The target was 8-oxo-dGTP diphosphatase from Litoreibacter.

Target sequence: MEFHGAKVAVFIGERLLVALRDDFDHIPFPACWDFAGGGRELGESPEECVLRELKEEFGLSLPPDQLVGKSVYETREPVGTAYFFAAHLPTGAESGVVFGDEGQRWKLMTPEEFLSRSDAIAHLQDCLRVYLERL

Starting nanobody, numbered sequentially along the chain: DVQLVESGGGLVQPGGSLRLSCAASGFTFSSYLMGWFRQAPGKEREFIGAISWDNGSRYYEVSEKGRFTISRDNSKNTLYLQMNSLRPEDTAVYYCAAQEYRGSPTRKTYWGQGTLVTVSS

A model of the two together, with the target as the first chain:
């Protein structure tokens, strides 16, 4: 299936690994809280895409079998397909984070906070709500 | 009081189609994330799809993409599930679900009573 990108909600213990996007007026979702992920490179599977982005953005390497909760969502502008995943890491795994050059900063955020914030990316809040109901 | 009432279930042969509806009342329909789940006997509840409050993004379990289409009509307070190419494995009770829109720290989900879909030759 053709797709444009992938995102992963990484839980470290009970909190989410999130990054605050740069505040540039030319990018989508400036200064919003985001999950690891990004655009597809030629020939990638959704798993390959999201794991590459996780490594680039946070310095974390995961095997594909640690990805769970795979779902797909459609966008209208542009019309396209993206994938959503989750991964669950033990408390303390944040010590391995090496934050990349994109974004203002990272943090661990409770799911309740992410779901309630007006500056968290809305379609990721939807994906998270759906994922948490599946648990 | 929040009310979700599913309809459109029934007996259908493999390869057939059904359209499920969920009539909603007691809340501002256009501000809720709406979804479909199913539960077959002896199995865990399974996610099918969800659709955002603004007739925007649609979310699907990967195995169901392409066969099932979720949609909503905010003017009628109704959620739909179009199911095509039905298989015996799709036999289940299908549930409509509504989740509060963002800004709520609680994860309250409202459920309908379910509608039975039986796929059998």
């Amino acid at each position: 299936m053709e797709f444009h990108g992938a995102k992963v909600a990484v839980f470290i213990g009970e909190r989410l690994l999130v990054a605050l996007r740069d505040d540039f007026d030319h990018i989508p979702f400036p200064a919003c809280w985001d999950f690891a992920g990004g655009g597809r490179e030629l020939g990638e599977s959704p798993e390959e895409c999201v794991l590459r982005e996780l490594k680039e953005e946070f310095g974390l390497s995961l095997p594909p079998d640690q990805l769970v909760g795979k779902s797909v969502y459609e966008t209208r502008e542009p019309v396209g397909t993206a994938y959503f995943f989750a991964a669950h890491l033990p408390t303390g795994a944040e010590s391995g984070v090496v934050f990349g050059d994109e974004g203002q900063r990272w943090k661990l955020m409770t799911p309740e906070e992410f779901l309630s914030r007006s500056d968290a990316i809305a379609h990721l809040q939807d994906c998270l709500r759906v994922y948490l109901e599946r648990l | 009081d929040v009310q979700l009432v599913e309809s459109g279930g029934g007996l259908v042969q493999p390869g057939g189609s059904l359209r499920l509806s969920c009539a909603a009342s007691g809340f501002t329909f256009s501000s809720y994330l709406m979804g479909w789940f199913r539960q077959a006997p002896g199995k865990e509840r399974e996610f099918i799809g969800a659709i955002s409050w603004d007739n925007g993004s649609r979310y699907y379990e990967v195995s169901e993409k392409g066969r099932f289409t979720i949609s909503r009509d905010n003017s009628k307070n109704t959620l739909y599930l179009q199911m095509n190419s039905l298989r015996p494995e799709d036999t289940a009770v299908y549930y409509c679900a509504a989740q509060e829109y963002r800004g709520s720290p609680t994860r309250k989900t409202y459920w309908g009573q379910g509608t039975l879909v039986t796929v059998s030759s």

All structures and outcomes here came from computational prediction, and none was measured at the bench.

The first mutant, N55G in CDR2, was far more likely to bind, by the model. Asn55 had made a backbone hydrogen bond to target Arg76. Gly55 hardly reached that residue, but its neighbor Gly56 now bonded to it backbone to backbone, perhaps because glycine let the loop turn more easily. Binder Tyr59 also gained contact with target His123, and binder Pro105 with target Glu112. This mutant became the parent sequence.

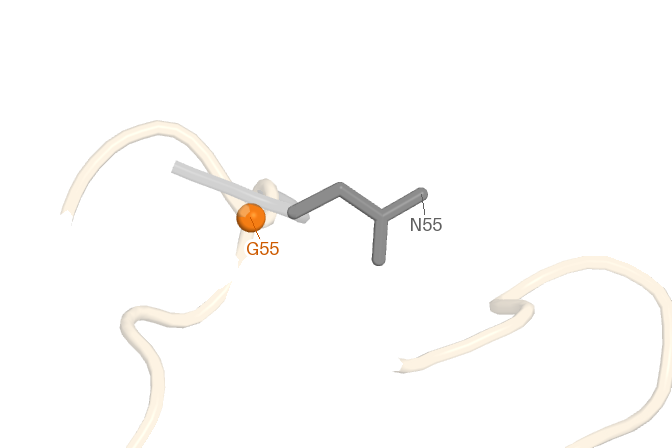
The N55G site, with the old side chain gray and the new residue orange; target residues, blue in close-ups, are too distant to appear here. In every panel, a dashed line is a polar contact in that particular model; some don't hold up in repeat predictions, and the text doesn't count them.

With R107K in CDR3, predicted affinity was much lower. Arg107 had rested against the target's helical Leu132, whereas lysine found no stable partner, and binder Ser104 and Thr106 lost their backbone hydrogen bonds to target Arg129. Keeping the positive charge was evidently not enough, and the swap was dropped.

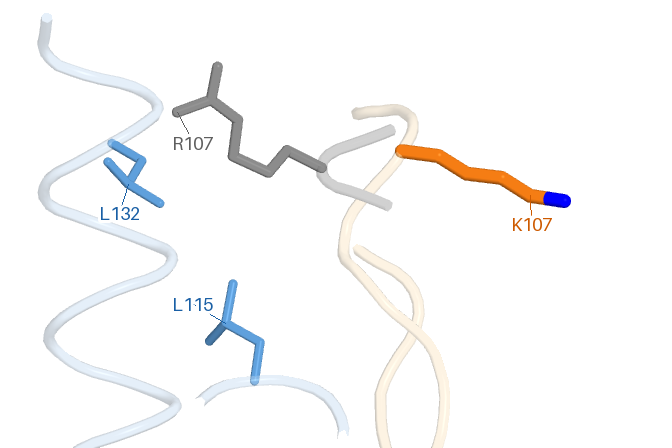
R107K beside target Leu115 and Leu132.

L33R in CDR1 was predicted to be very harmful. Leu33 had lain against Asp126 and Arg129 on a target helix, and with arginine there the model could not place the nanobody reliably. Although Asp126 offered an opposite charge, a longer, positive side chain may have crowded the site or repelled Arg129.

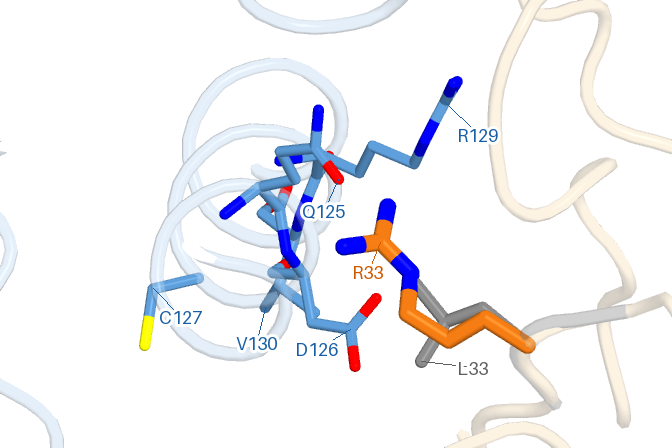
L33R overlaid on the parent's pose, near target Asp126, Arg129 and Val130.

The CDR2 swap Y59P made binding far less likely in the model. Tyr59 had touched target Tyr73, His123, Asp126 and Cys127, spanning a strand and a helix, and had hydrogen-bonded to Asp126. The proline mutant had no dependable binding mode. Proline removed both ring and hydroxyl, and may also have distorted the backbone that paired with the target strand on either side.

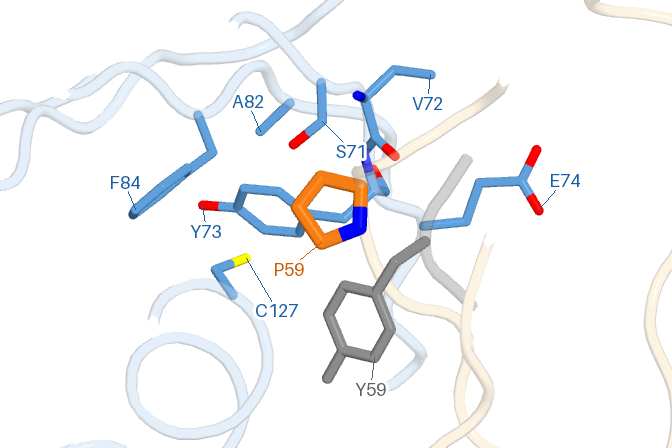
Y59P superimposed on the parent's pose, with target Val72, Tyr73, Glu74 and Cys127.

E100G in CDR3 raised predicted affinity. Glu100 had made a backbone hydrogen bond to target Arg129, which glycine only grazed, so the contacts did not explain the gain. One possibility was that it helped to remove a negative charge from the neighborhood of target Asp126. The swap joined N55G in the parent sequence.

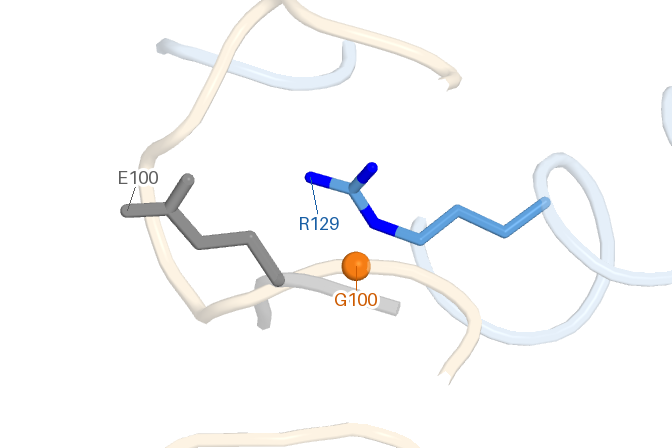
E100G next to target Arg129.

Predicted affinity fell sharply with R58Q in CDR2. Arg58 had held the target strand at Glu74 through both a backbone-to-backbone hydrogen bond and a salt bridge. With glutamine, the docking became uncertain. Glutamine could in principle make the same backbone bond, which pointed to the loss of arginine's side chain, and probably its charge pairing, as the cause.

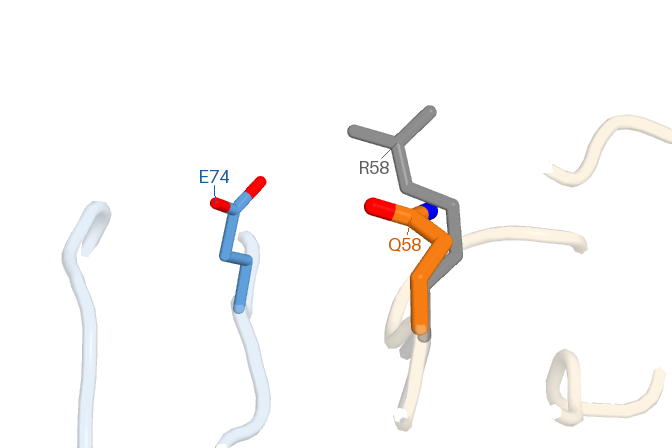
R58Q with target Glu74.

The G103D mutant, altered in CDR3, was much less likely to bind, by the model. Gly103 had only brushed target Leu115, Ser116 and Arg129. Aspartate reached target Ser118, and binder Ser104 gained a backbone bond to Leu115, so the contacts alone gave no reason for the drop. The loop may have needed glycine's flexibility, or tolerated a charge there poorly.

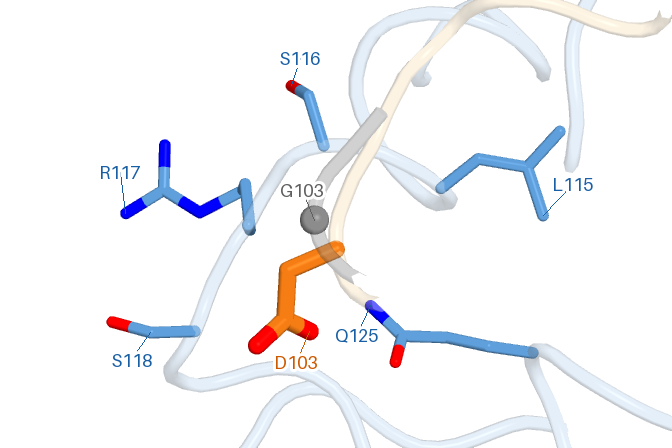
G103D among target Leu115, Ser116, Arg117, Ser118 and Gln125.

G100Y was predicted to be strongly harmful. Tyrosine leaned on target Arg129, which Gly100 had scarcely met, but binder Tyr101 lost its backbone hydrogen bond to that arginine and binder Arg107 came away from target Leu115. The rigid ring seemed to win its own contact at the expense of the surrounding CDR3. Glycine stayed.

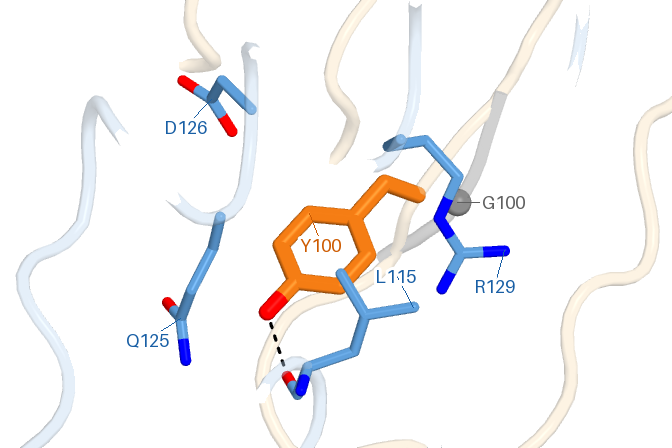
G100Y with target Leu115, Gln125, Asp126 and Arg129.

P105L, further along CDR3, gave a much lower predicted affinity. Pro105 had sat against the target's helical Glu112 and Ser116. Leucine kept only Ser116, and binder Ser104 lost its backbone bond to target Arg129. In this parent sequence, proline's stiffness may have helped hold the loop in position.

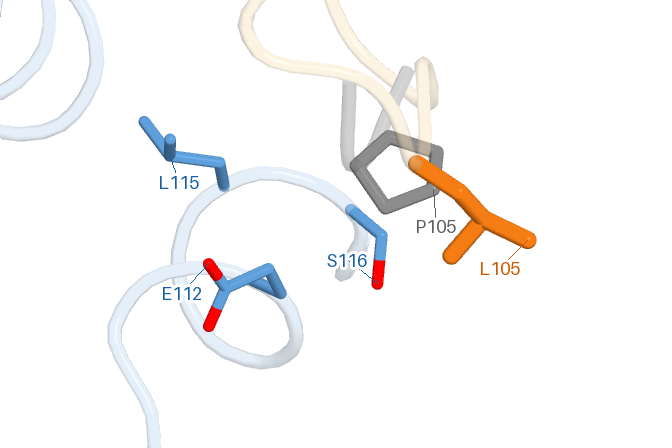
P105L near target Glu112, Leu115 and Ser116.

The next mutant combined S57T in CDR2 with Q99I in CDR3 and was more likely to bind, by the model. Ser57 and Gln99 had made only glancing contacts. Thr57 now settled against target Tyr73, and Ile99 against target Arg129. Both branched side chains added nonpolar surface, which plausibly suited an aromatic ring and the hydrocarbon stem of an arginine. Neither swap was tested alone, so the credit belonged to the pair, and both entered the parent sequence.

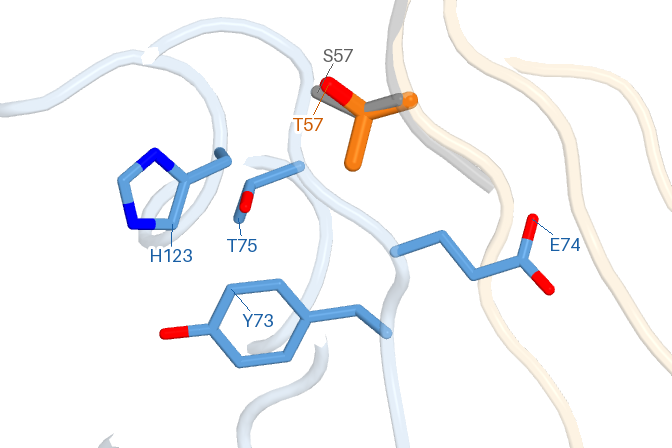
S57T with target Tyr73, Glu74, Thr75 and His123.

Together, G100R and P105S left predicted affinity about the same. Unlike glycine, Arg100 engaged the target extensively, with hydrogen bonds to Gln125 and the Leu115 backbone, packing against Arg129 and a salt bridge to Asp126. Ser105 kept proline's contact with target Glu112 but not Ser116. Meanwhile, target Arg129 changed partners, gaining hydrogen bonds with binder Ile99, Arg107 and Thr109 while losing those with Tyr101 and Ser104, along with its contact with Leu33. Gains and losses may have canceled, and the pair was not kept. It did show that position 100 could hold a large residue in some settings.

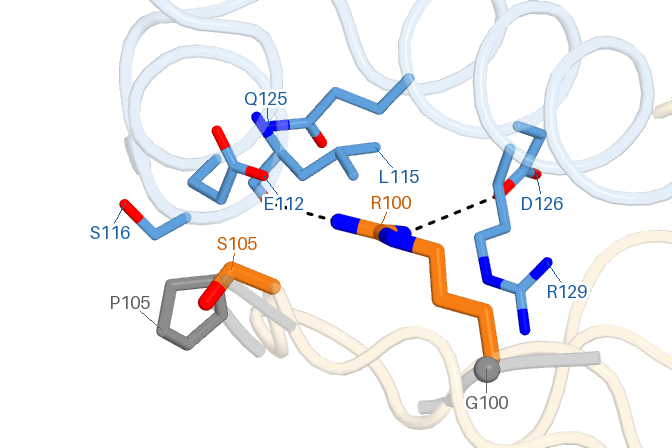
G100R and P105S with target Glu112, Leu115, Gln125, Asp126 and Arg129.

By the model, L33Y made the nanobody far less likely to bind. Leucine's fit against target Asp126 and Arg129 gave way to a complex with no reliable arrangement. Since arginine and tyrosine had both fared badly here, limited room was a simpler explanation than charge alone.

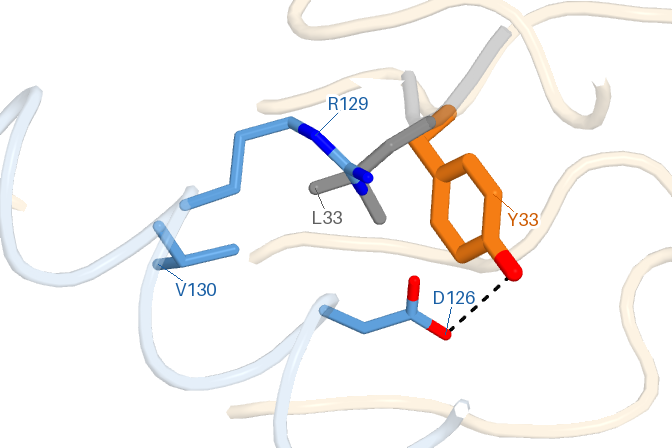
L33Y beside target Asp126, Arg129 and Val130.

The CDR2 double swap R58Y and Y59F was predicted to be harmful. Tyr58 retained the backbone bond to target Glu74 and touched target Arg76, but the salt bridge was gone. Phe59 still met target Tyr73, Asp126 and Cys127, though without the Asp126 hydrogen bond or the His123 contact. Binder Lys65 also lost touch with target Val72. The missing polar interactions were likely causes, but the cost could not be assigned to either swap.

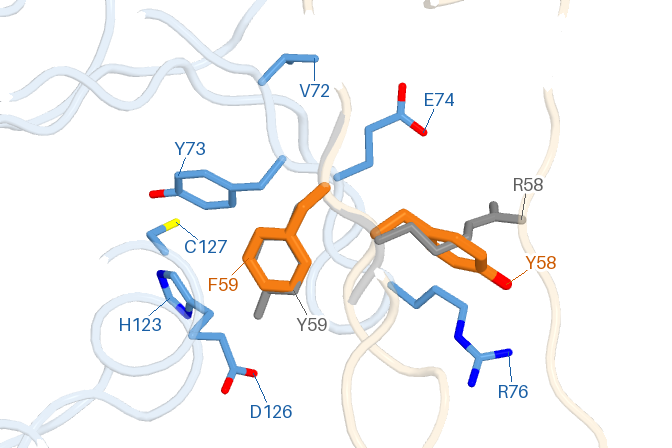
R58Y and Y59F with target Tyr73, Glu74, Arg76, His123, Asp126 and Cys127.

Pairing Y59R in CDR2 with S104Y in CDR3 lowered predicted affinity greatly. In the parent sequence, Tyr59 had bridged the target's strand and helix, and Ser104 had made a backbone bond to target Arg129. The model found no convincing placement for the mutant. Loss of the ring at position 59 would fit the Y59P result, although the added bulk at 104 could also have been responsible.

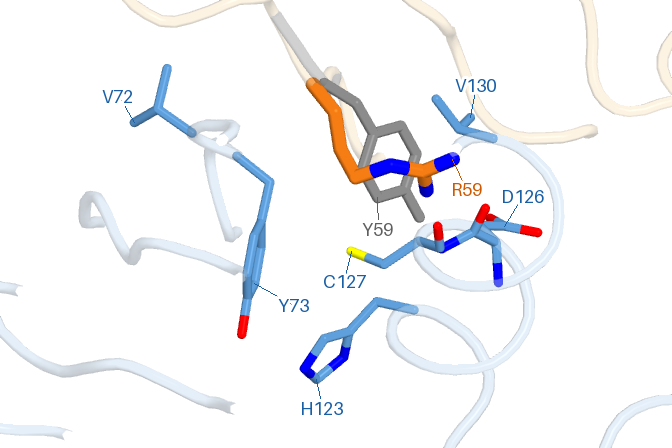
Y59R laid over the parent's pose, near target Tyr73, His123, Asp126 and Cys127.

P105L was tried again, now in the parent sequence carrying Thr57 and Ile99, and was predicted to be harmless, with no real gain. Leucine lost proline's contact with target Glu112 and only skimmed Ser116, while binder Ser104 and Thr106 lost their backbone bonds to target Arg129. Over in CDR2, Asp54 gained a backbone bond to target Arg76. The added packing in this parent may have made proline less important. The swap was not adopted.

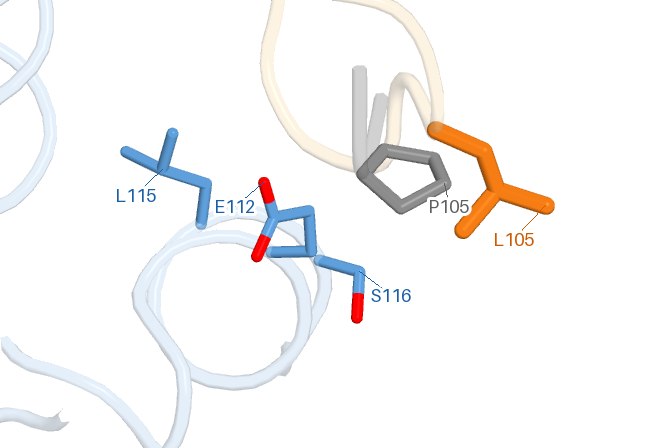
P105L shown with target Glu112, Leu115 and Ser116.

R107I made little difference to predicted affinity. Isoleucine preserved arginine's contacts with target Leu115 and Leu132 and added one with Arg129, while binder Arg45 lost its salt bridge to target Glu133. Taken with R107K, tested in an earlier parent, this suggested that covering the target's leucines mattered more than carrying a charge. The parent sequence kept Arg107.

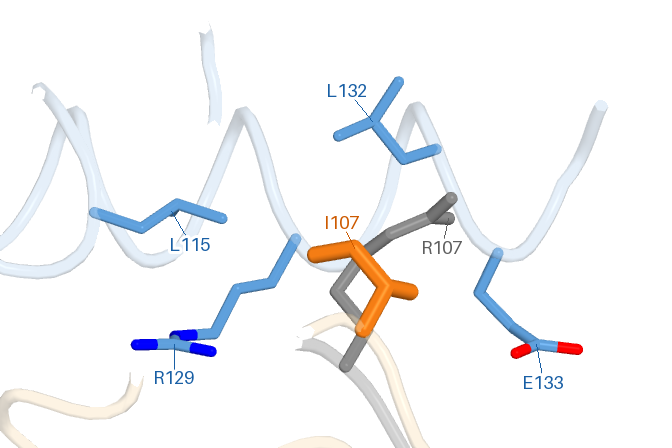
R107I among target Leu115, Arg129, Leu132 and Glu133.

The best design of the series carried N55G, S57T, Q99I and E100G. It had a confidently modelled interface and, by the model, was far more likely to bind than the starting nanobody.

Its sequence: DVQLVESGGGLVQPGGSLRLSCAASGFTFSSYLMGWFRQAPGKEREFIGAISWDGGTRYYEVSEKGRFTISRDNSKNTLYLQMNSLRPEDTAVYYCAAIGYRGSPTRKTYWGQGTLVTVSS

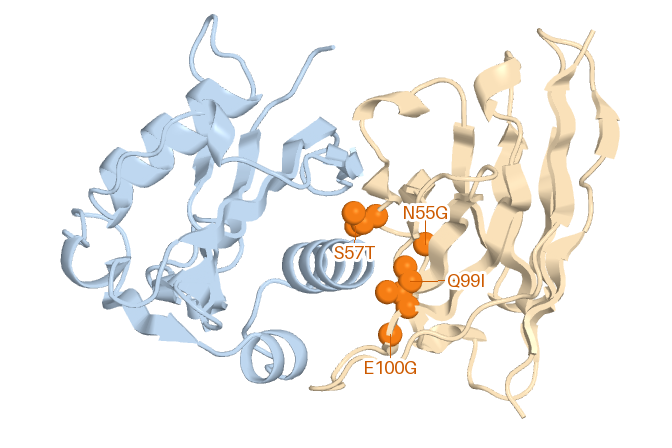
The whole final complex, with the target pale blue, the binder pale orange and the side chains that differ from the start as orange spheres.

For this target, the predictions favored a binder that held both the strand around Val72 to Glu74 and the helical face from His123 to Arg134. Binder Arg58 and Tyr60 paired with that strand through their backbones. The preferred residues nearby were arginine at 58, for its salt bridge to target Glu74, and tyrosine at 59, whose ring spanned strand and helix while it hydrogen-bonded to target Asp126. Glycine was preferred at binder position 55, and Thr57 and Ile99 were favored as a pair.

On the helical side, the predictions favored a compact, nonpolar leucine at binder position 33 and a CDR3 that offered backbone hydrogen bonds to target Arg129. That loop did well with glycines at 100 and 103, and with arginine or isoleucine at 107 to cover target Leu115 and Leu132. Proline was the safer choice at 105, though its value depended on the background. The framework also contributed contacts, which were never varied: Phe37, Arg45 and Trp111 met target Glu133, Phe47 and Glu61 met target Arg134, and Val62 and Lys65 lay along the target strand.

The predictions disfavored larger residues at binder position 33, glutamine at 58, mutants lacking tyrosine at 59, glutamate or tyrosine at 100, aspartate at 103 and lysine at 107. They also gave no automatic reward for extra contacts, especially when those displaced the bonds CDR3 already made around target Arg129.